The target is inosine 5'-monophosphate dehydrogenase from Myxococcota.

Target sequence: MPDLIPVRQYMSALPETIDEDLSLGDAKDRMYALDVRHLPVLREGRLIGILSQRDVAVAESLAQVELAEISVRQVMTQVPFTCGPNAHVEAVAREMAEHRYGSAIVVEPGHPTRVLGVFTTTDALRALAEIVDGLMGKN

Starting nanobody, numbered sequentially along its chain: EVQLVESGGGLVQPGGSLTLSCAASGFTISDSIMAWYRQAPGKKRELVAYIDSDGFTQYMKSVKGRFTISRDNAKNSVYLQMNSLRAEDTAVYYCAAYDPRTGRRYWGQGTLVTVSS

Predicted complex (target, then binder):
Amino acid sequence: MPDLIPVRQYMSALPETIDEDLSLGDAKDRMYALDVRHLPVLREGRLIGILSQRDVAVAESLAQVELAEISVRQVMTQVPFTCGPNAHVEAVAREMAEHRYGSAIVVEPGHPTRVLGVFTTTDALRALAEIVDGLMGKN
Amino acid sequence: EVQLVESGGGLVQPGGSLTLSCAASGFTISDSIMAWYRQAPGKKRELVAYIDSDGFTQYMKSVKGRFTISRDNAKNSVYLQMNSLRAEDTAVYYCAAYDPRTGRRYWGQGTLVTVSS
Repeated sequence: MPDLIPVRQYMSALPETIDEDLSLGDAKDRMYALDVRHLPVLREGRLIGILSQRDVAVAESLAQVELAEISVRQVMTQVPFTCGPNAHVEAVAREMAEHRYGSAIVVEPGHPTRVLGVFTTTDALRALAEIVDGLMGKN
Repeated sequence: EVQLVESGGGLVQPGGSLTLSCAASGFTISDSIMAWYRQAPGKKRELVAYIDSDGFTQYMKSVKGRFTISRDNAKNSVYLQMNSLRAEDTAVYYCAAYDPRTGRRYWGQGTLVTVSS
């Protein structure tokens, strides 16, 4: 039986964030420059949502105006899925799979608006690969 | 004004050791996540190690077991002990502080580490 592993072990720590008033065009450019597919969205320093690459792509395909004219808050997912840094990877990954969440925002315990990291499906796959490698004796 | 000042870089032979220091001023590090990044010529800046306010640490895979990040909140400082240095560790090393209350990140100016015979 593997030990319970906290999400902070595999999360993308110290994430860049964006303000809700940032243009969608600038947000898309930041996702590309940072090589990330999810950005936590803040209002005055407090977590209020998450913007995914899929959200941008859907808005881009439907928009009749330039992305520079669309704000992040108009497209973002409100009430994002969050967890604490010591939440177990297995439980968080199961929740993500069941609800098709692309990410969980890791927040400070007792302070649900303070972002510590982002745990993505890619992070979950890395955790799986490392666990499987350990079981097979490759590390 | 928030400042992070790195020191301790220099020229070292492969297999050698260095200790990097980062002194913070203009804020208290005790509630911050502190980190070391590095940037080799022609490469993107990469996270080397971080230490959060409760002492949890993480390291990039290639330095795990060789490098140790630590903090001394009383001295408002963070350190990177680098052992068993390799040529690929050559880079400018940057201290960074992340304030989870505001989402702000602060950077030092960097210190050069050169691993060469």

All structures and binding outcomes here are computed predictions rather than measurements.

## Step 1: Position 98

Problem: In the binder's CDR3 loop, Tyr98 rests against target Leu14 and hydrogen-bonds to the backbone of target Val115. Is the p.Tyr98Met version predicted to bind better than the starting design?

Solution: No, it is predicted to bind far more poorly, so Tyr98 stays. The variant has no reliable placement on the target. Methionine is hydrophobic but lacks tyrosine's ring and hydroxyl, either of which may matter.

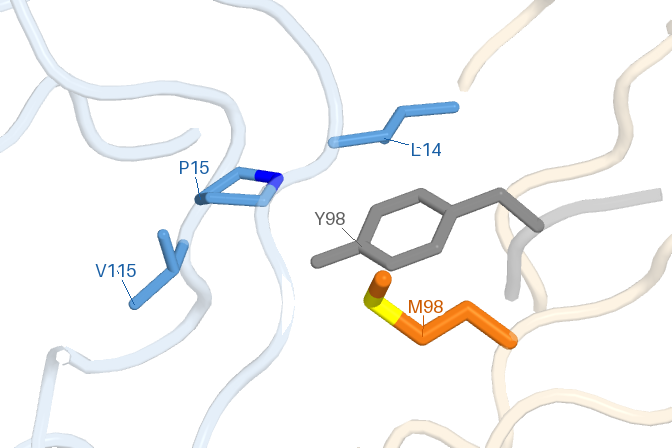
Binder mutation p.Tyr98Met, with the old side chain in gray, the new one in orange, and target Leu14, Pro15 and Val115 in blue. Each close-up shows one of several predicted models, with close polar atoms joined by dashes; the text counts only contacts that most of the models share.

## Step 2: Position 33

Problem: Binder Ile33, in CDR1, also lies against target Leu14. Does p.Ile33Leu weaken predicted binding?

Solution: No, predicted binding is far stronger, and this becomes the best design so far. Leu33 still meets target Leu14, now joined by binder Ala35. Binder Phe56 gains contact with target Gln9, and binder Gln58 hydrogen-bonds to the backbone of target Arg8. Leucine branches farther from the main chain than isoleucine, which may let the surfaces settle together more closely.

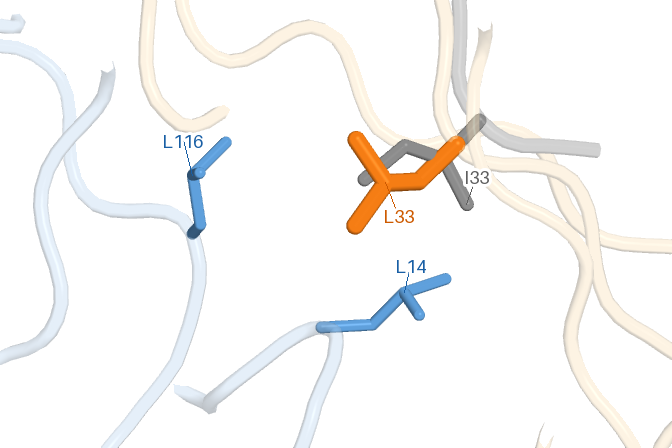
Binder mutation p.Ile33Leu beside target Leu14 and Leu116.

## Step 3: Position 98

Problem: Binder Tyr98 now touches target Leu14, Pro15 and Val115, keeping its bond to the Val115 backbone. Is p.Tyr98Leu predicted to at least match the best design so far?

Solution: No, it falls far short in the prediction and is dropped. Leu98 touches target Leu14 and Leu116 but loses Pro15 and Val115. Binder Tyr37 and Pro100 gain hydrogen bonds, while binder Ala35 and Tyr50 leave target Leu14 and binder Gln58 loses its bond to target Arg8. The interface seems to shift without making up for the tyrosine.

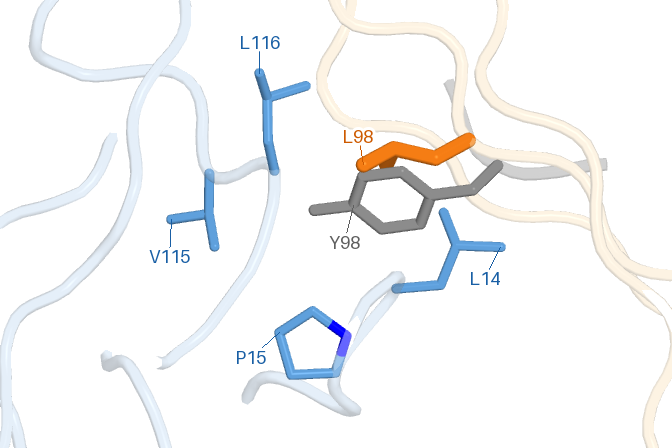
Binder mutation p.Tyr98Leu among target Leu14, Pro15, Val115 and Leu116.

## Step 4: Positions 56, 58 and 102

Problem: In the binder's CDR2, Phe56 lies against target Arg8 and Gln9. Binder Gln58 touches that Gln9 and hydrogen-bonds to the target backbone at Arg8, Gln9 and Met11. In CDR3, Thr102 only grazes target Leu42 and Gly45. Do p.Phe56Asn, p.Gln58Met and p.Thr102Leu together send predicted binding up, send it down, or leave it flat?

Solution: Down, sharply, and none is kept. No dependable complex emerges. Losing the ring at 56 or the amide at 58 could contribute, but the mutations' effects cannot be separated.

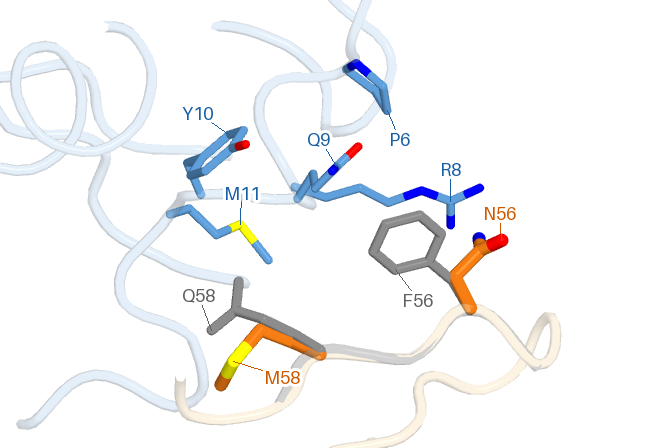
Binder mutations p.Gln58Met and p.Phe56Asn, overlaid on the earlier design's pose, near target Arg8, Gln9 and Met11.

## Step 5: Position 54

Problem: Binder Asp54, in CDR2, forms a salt bridge with target Arg8. What consequence does p.Asp54Tyr have for predicted binding?

Solution: Predicted binding becomes weaker, so Asp54 stays. Tyr54 merely brushes target Glu108, although binder Leu33 gains contact with target Leu116. A neutral ring probably cannot replace a negative charge beside the positive arginine.

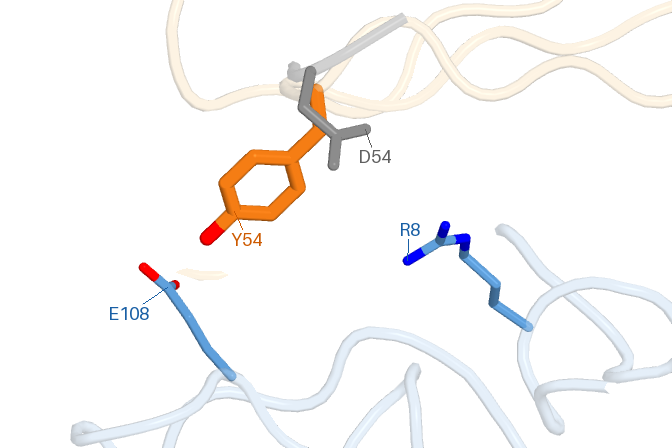
Binder mutation p.Asp54Tyr with target Arg8 and Glu108.

## Step 6: Position 98

Problem: The mutation p.Tyr98Glu puts an acid where the binder's ring meets target Leu14, Pro15 and Val115. Is this version expected to bind better than the best design so far?

Solution: No, it is expected to bind far worse and is set aside. Its position on the target is uncertain. A charge probably suits this nonpolar patch poorly, and a carboxylate cannot donate a hydrogen bond as tyrosine can.

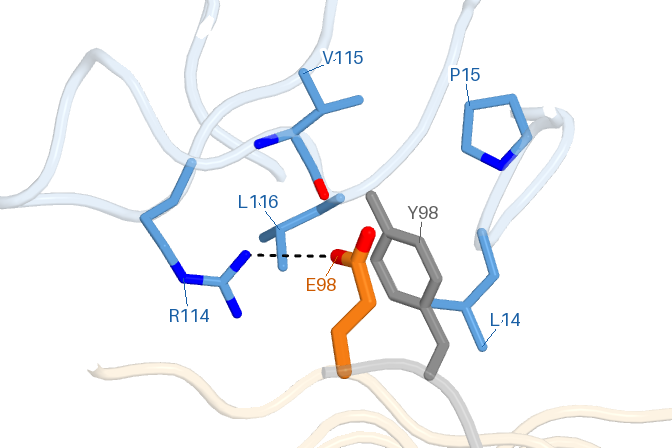
Binder mutation p.Tyr98Glu near target Leu14, Pro15, Arg114, Val115 and Leu116.

## Step 7: Positions 56, 98 and 101

Problem: Binder Phe56 contacts target Arg8 and Gln9, and binder Tyr98 contacts target Leu14, Pro15 and Val115. In CDR3, Arg101 leans on target Arg114. Do p.Phe56Tyr, p.Tyr98Asn and p.Arg101Asp together weaken modelled binding?

Solution: Yes, modelled binding is much weaker, and all are discarded. No trustworthy arrangement shows whether Asp101 pairs with target Arg114. Given the earlier steps, losing Tyr98 is a plausible cause, though it is not isolated here.

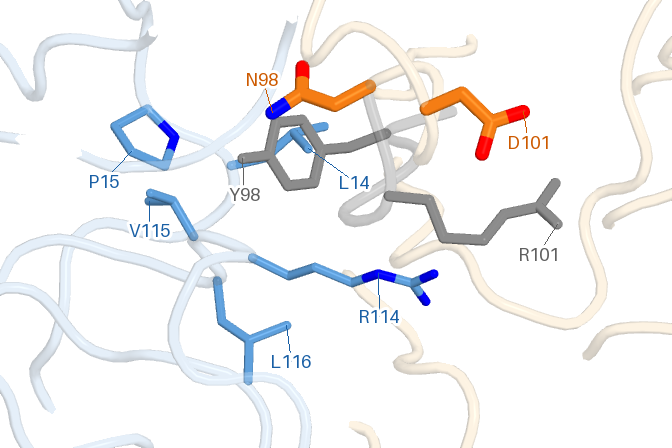
Binder mutations p.Tyr98Asn and p.Arg101Asp with target Leu14, Pro15, Arg114 and Val115.

## Step 8: Positions 56, 58 and 105

Problem: Binder Arg105, in CDR3, touches target Leu14, hydrogen-bonds to the target backbone at Leu14 and Pro15, and forms a salt bridge with target Glu16. Binder Phe56 and Gln58 engage the stretch around target Gln9. Is a variant with p.Phe56Leu, p.Gln58Thr and p.Arg105Leu predicted to be at least as good as the best design so far?

Solution: No, it is predicted to fall far short and is not kept. Its binding geometry is unresolved. Leucine cannot reproduce arginine's polar bonds, but the smaller side chains at 56 and 58 may also be costly.

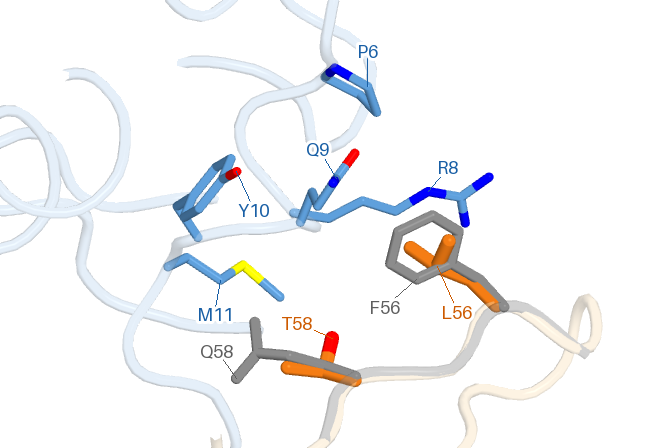
Binder mutations p.Gln58Thr and p.Phe56Leu, overlaid on the earlier design's pose, near target Arg8, Gln9 and Met11.

## Step 9: Position 98

Problem: Binder Tyr98 sits against target Leu14, Pro15 and Val115 and bonds to the Val115 backbone. The mutation p.Tyr98Phe removes only its hydroxyl. Is predicted binding up, down or flat?

Solution: Down, by a wide margin, so tyrosine stays. Even with the ring intact, the binder has no convincing placement. This suggests that the hydroxyl's hydrogen bond is central, which fits the results with methionine, leucine and glutamate.

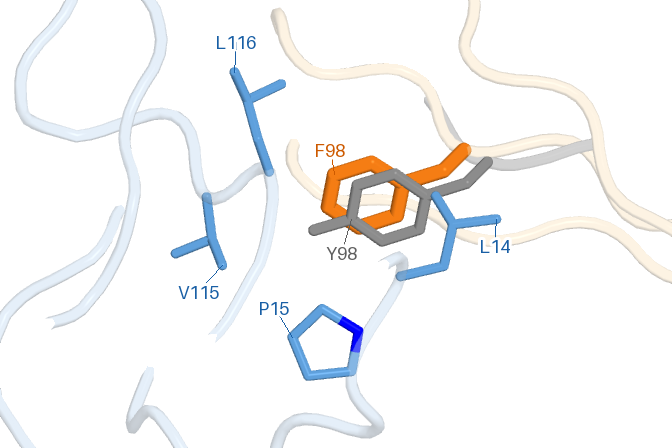
Binder mutation p.Tyr98Phe beside target Leu14, Pro15, Val115 and Leu116.

## Step 10: Positions 33, 58 and 98

Problem: Binder Leu33 and Tyr98 both touch target Leu14, while binder Gln58 bonds to the target backbone around Gln9. What do p.Leu33Ala, p.Gln58Tyr and p.Tyr98Ile together do to computed binding?

Solution: Computed binding becomes much weaker, and the best design so far stands. The new contacts cannot be assigned reliably. Less cover for target Leu14, extra bulk at 58 and the missing hydroxyl at 98 could each play a part.

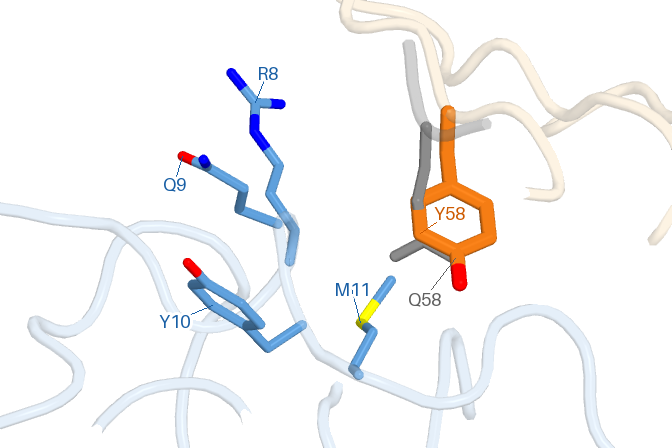
Binder mutation p.Gln58Tyr with target Arg8, Gln9, Tyr10 and Met11.

## Step 11: Position 101

Problem: Binder Arg101 rests against target Arg114. Is the p.Arg101Pro version predicted to be a better binder than the best design so far?

Solution: No, it is predicted to be far poorer and is dropped. No well-defined complex results. Proline restricts the backbone and removes its amide hydrogen, so it may distort the loop carrying binder Tyr98.

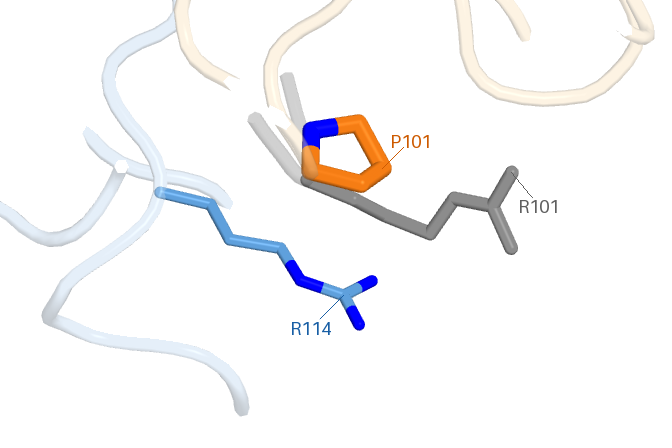
Binder mutation p.Arg101Pro next to target Arg114.

## Step 12: Position 100

Problem: Binder Pro100, in CDR3, sits on Leu116 in a target strand. Does p.Pro100Ala weaken predicted binding?

Solution: Yes, predicted binding is far weaker, so Pro100 remains. The variant cannot be placed with confidence. Proline's ring probably supplies both nonpolar contact and a loop shape that alanine does not maintain.

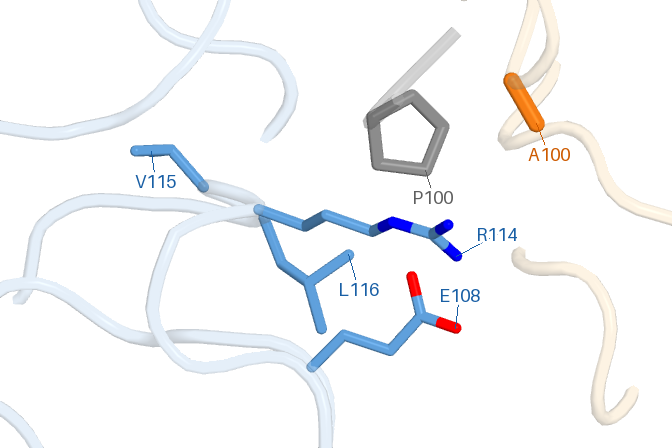
Binder mutation p.Pro100Ala, overlaid on the earlier design's pose, near target Glu108, Arg114, Val115 and Leu116.

## Step 13: Position 50

Problem: Binder Tyr50, in CDR2, touches target Ala13 and Leu14 and hydrogen-bonds to the backbone of target Arg8. Does p.Tyr50Trp clear the bar set by the best design so far?

Solution: Yes, it is predicted to surpass it and is carried forward. Trp50 keeps contact with target Ala13 and Leu14 and adds Met11. The tyrosine's hydrogen bond disappears, as do those from binder Gln58 to target Arg8 and Met11. Broader hydrophobic contact from the larger ring may outweigh these losses.

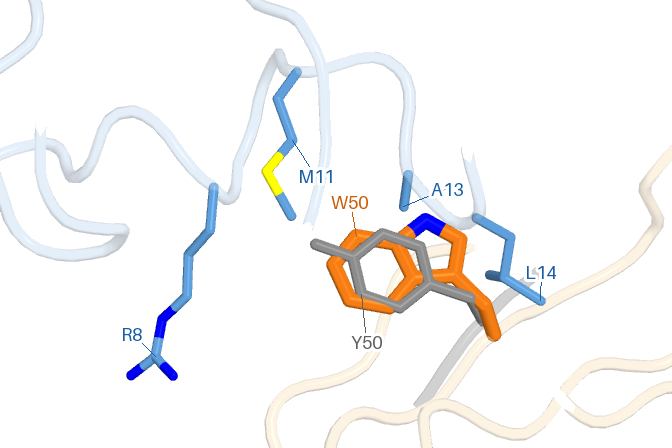
Binder mutation p.Tyr50Trp among target Arg8, Met11, Ala13 and Leu14.

## Step 14: Positions 50, 58 and 101

Problem: Binder Trp50 covers target Met11, Ala13 and Leu14, binder Gln58 bonds to the backbone of target Gln9, and binder Arg101 meets target Arg114. With p.Trp50Tyr, p.Gln58Ala and p.Arg101Ser together, is predicted binding up, down or flat?

Solution: Up, and all three are carried forward. Tyr50 regains its bond to the target Arg8 backbone but gives up Met11. Ala58 touches target Gln9, Ser101 still meets target Arg114, and binder Phe56 now reaches target Pro6. Serine may relieve repulsion between the arginines, and alanine may allow a closer fit. No single mutation can take the credit, and this step does not show that tyrosine beats tryptophan.

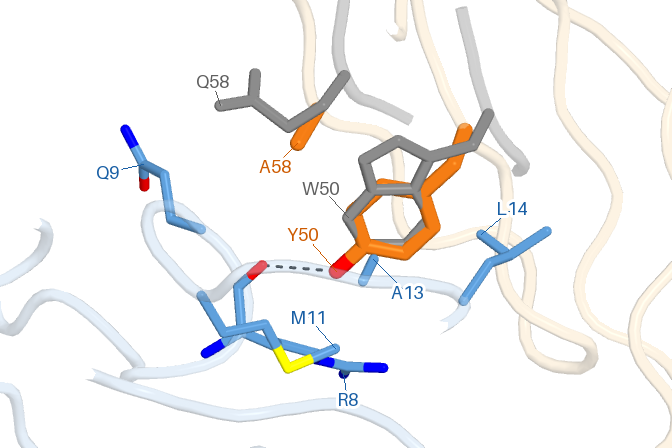
Binder mutations p.Trp50Tyr and p.Gln58Ala with target Arg8, Gln9, Met11, Ala13 and Leu14.

## Step 15: Positions 52, 58 and 102

Problem: Binder Asp52, in CDR2, forms a salt bridge with target Arg8. Binder Ala58 touches target Gln9, and binder Thr102 skims target Gly45. What consequence do p.Asp52Trp, p.Ala58Leu and p.Thr102Asn together have for predicted binding?

Solution: Predicted binding becomes far weaker, and none is kept. Trp52 spreads over target Arg8, Met11, Pro85 and Leu116, while positions 58 and 102 keep their partners. Binder Tyr50 loses target Leu14, and binder Ser101 loses target Arg114. Trading a salt bridge for bulk may unsettle the interface, although the other mutations could contribute.

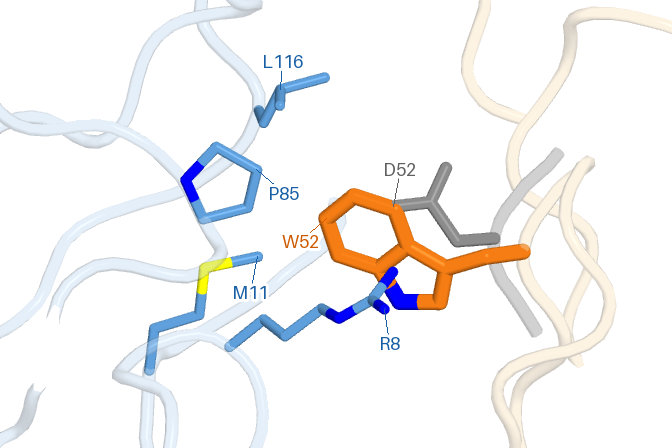
Binder mutation p.Asp52Trp among target Arg8, Met11, Pro85 and Leu116.

## What this target wants

The best design overall comes from step 14 and is predicted to bind far better than the start, with a confidently modelled interface. Its net mutations are p.Ile33Leu, p.Gln58Ala and p.Arg101Ser.

Final sequence: EVQLVESGGGLVQPGGSLTLSCAASGFTISDSLMAWYRQAPGKKRELVAYIDSDGFTAYMKSVKGRFTISRDNAKNSVYLQMNSLRAEDTAVYYCAAYDPSTGRRYWGQGTLVTVSS

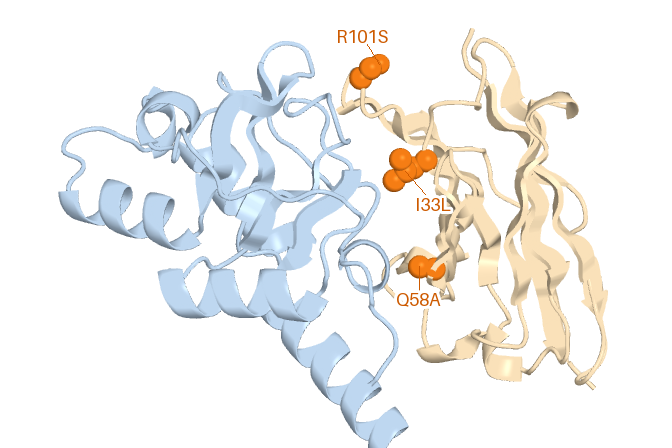
The whole final complex, with the target in pale blue, the binder in pale orange and the side chains that differ from the start as orange spheres.

The predictions favor a snug nonpolar surface around target Leu14, built from binder Leu33, Ala35, Tyr98 and an aromatic residue at 50, either tyrosine or tryptophan. At 98 they favor tyrosine over every replacement tried, probably because it combines ring contacts with a hydrogen bond to the target Val115 backbone. Binder Pro100 is favored against target Leu116.

Near target Arg8, the favored binder has aspartates at 52 and 54 and a phenylalanine ring at 56. It also pairs Arg105 with target Glu16 and framework Lys61 and Lys64 with target Glu130. Of these positions, only 54 is tested alone. Small side chains at binder positions 58 and 101, alanine and serine, are favored in combination.

The predictions argue against replacing binder Tyr98, even with phenylalanine, trading Pro100 for alanine, putting proline at 101, or swapping the acids that face target Arg8 for bulky rings.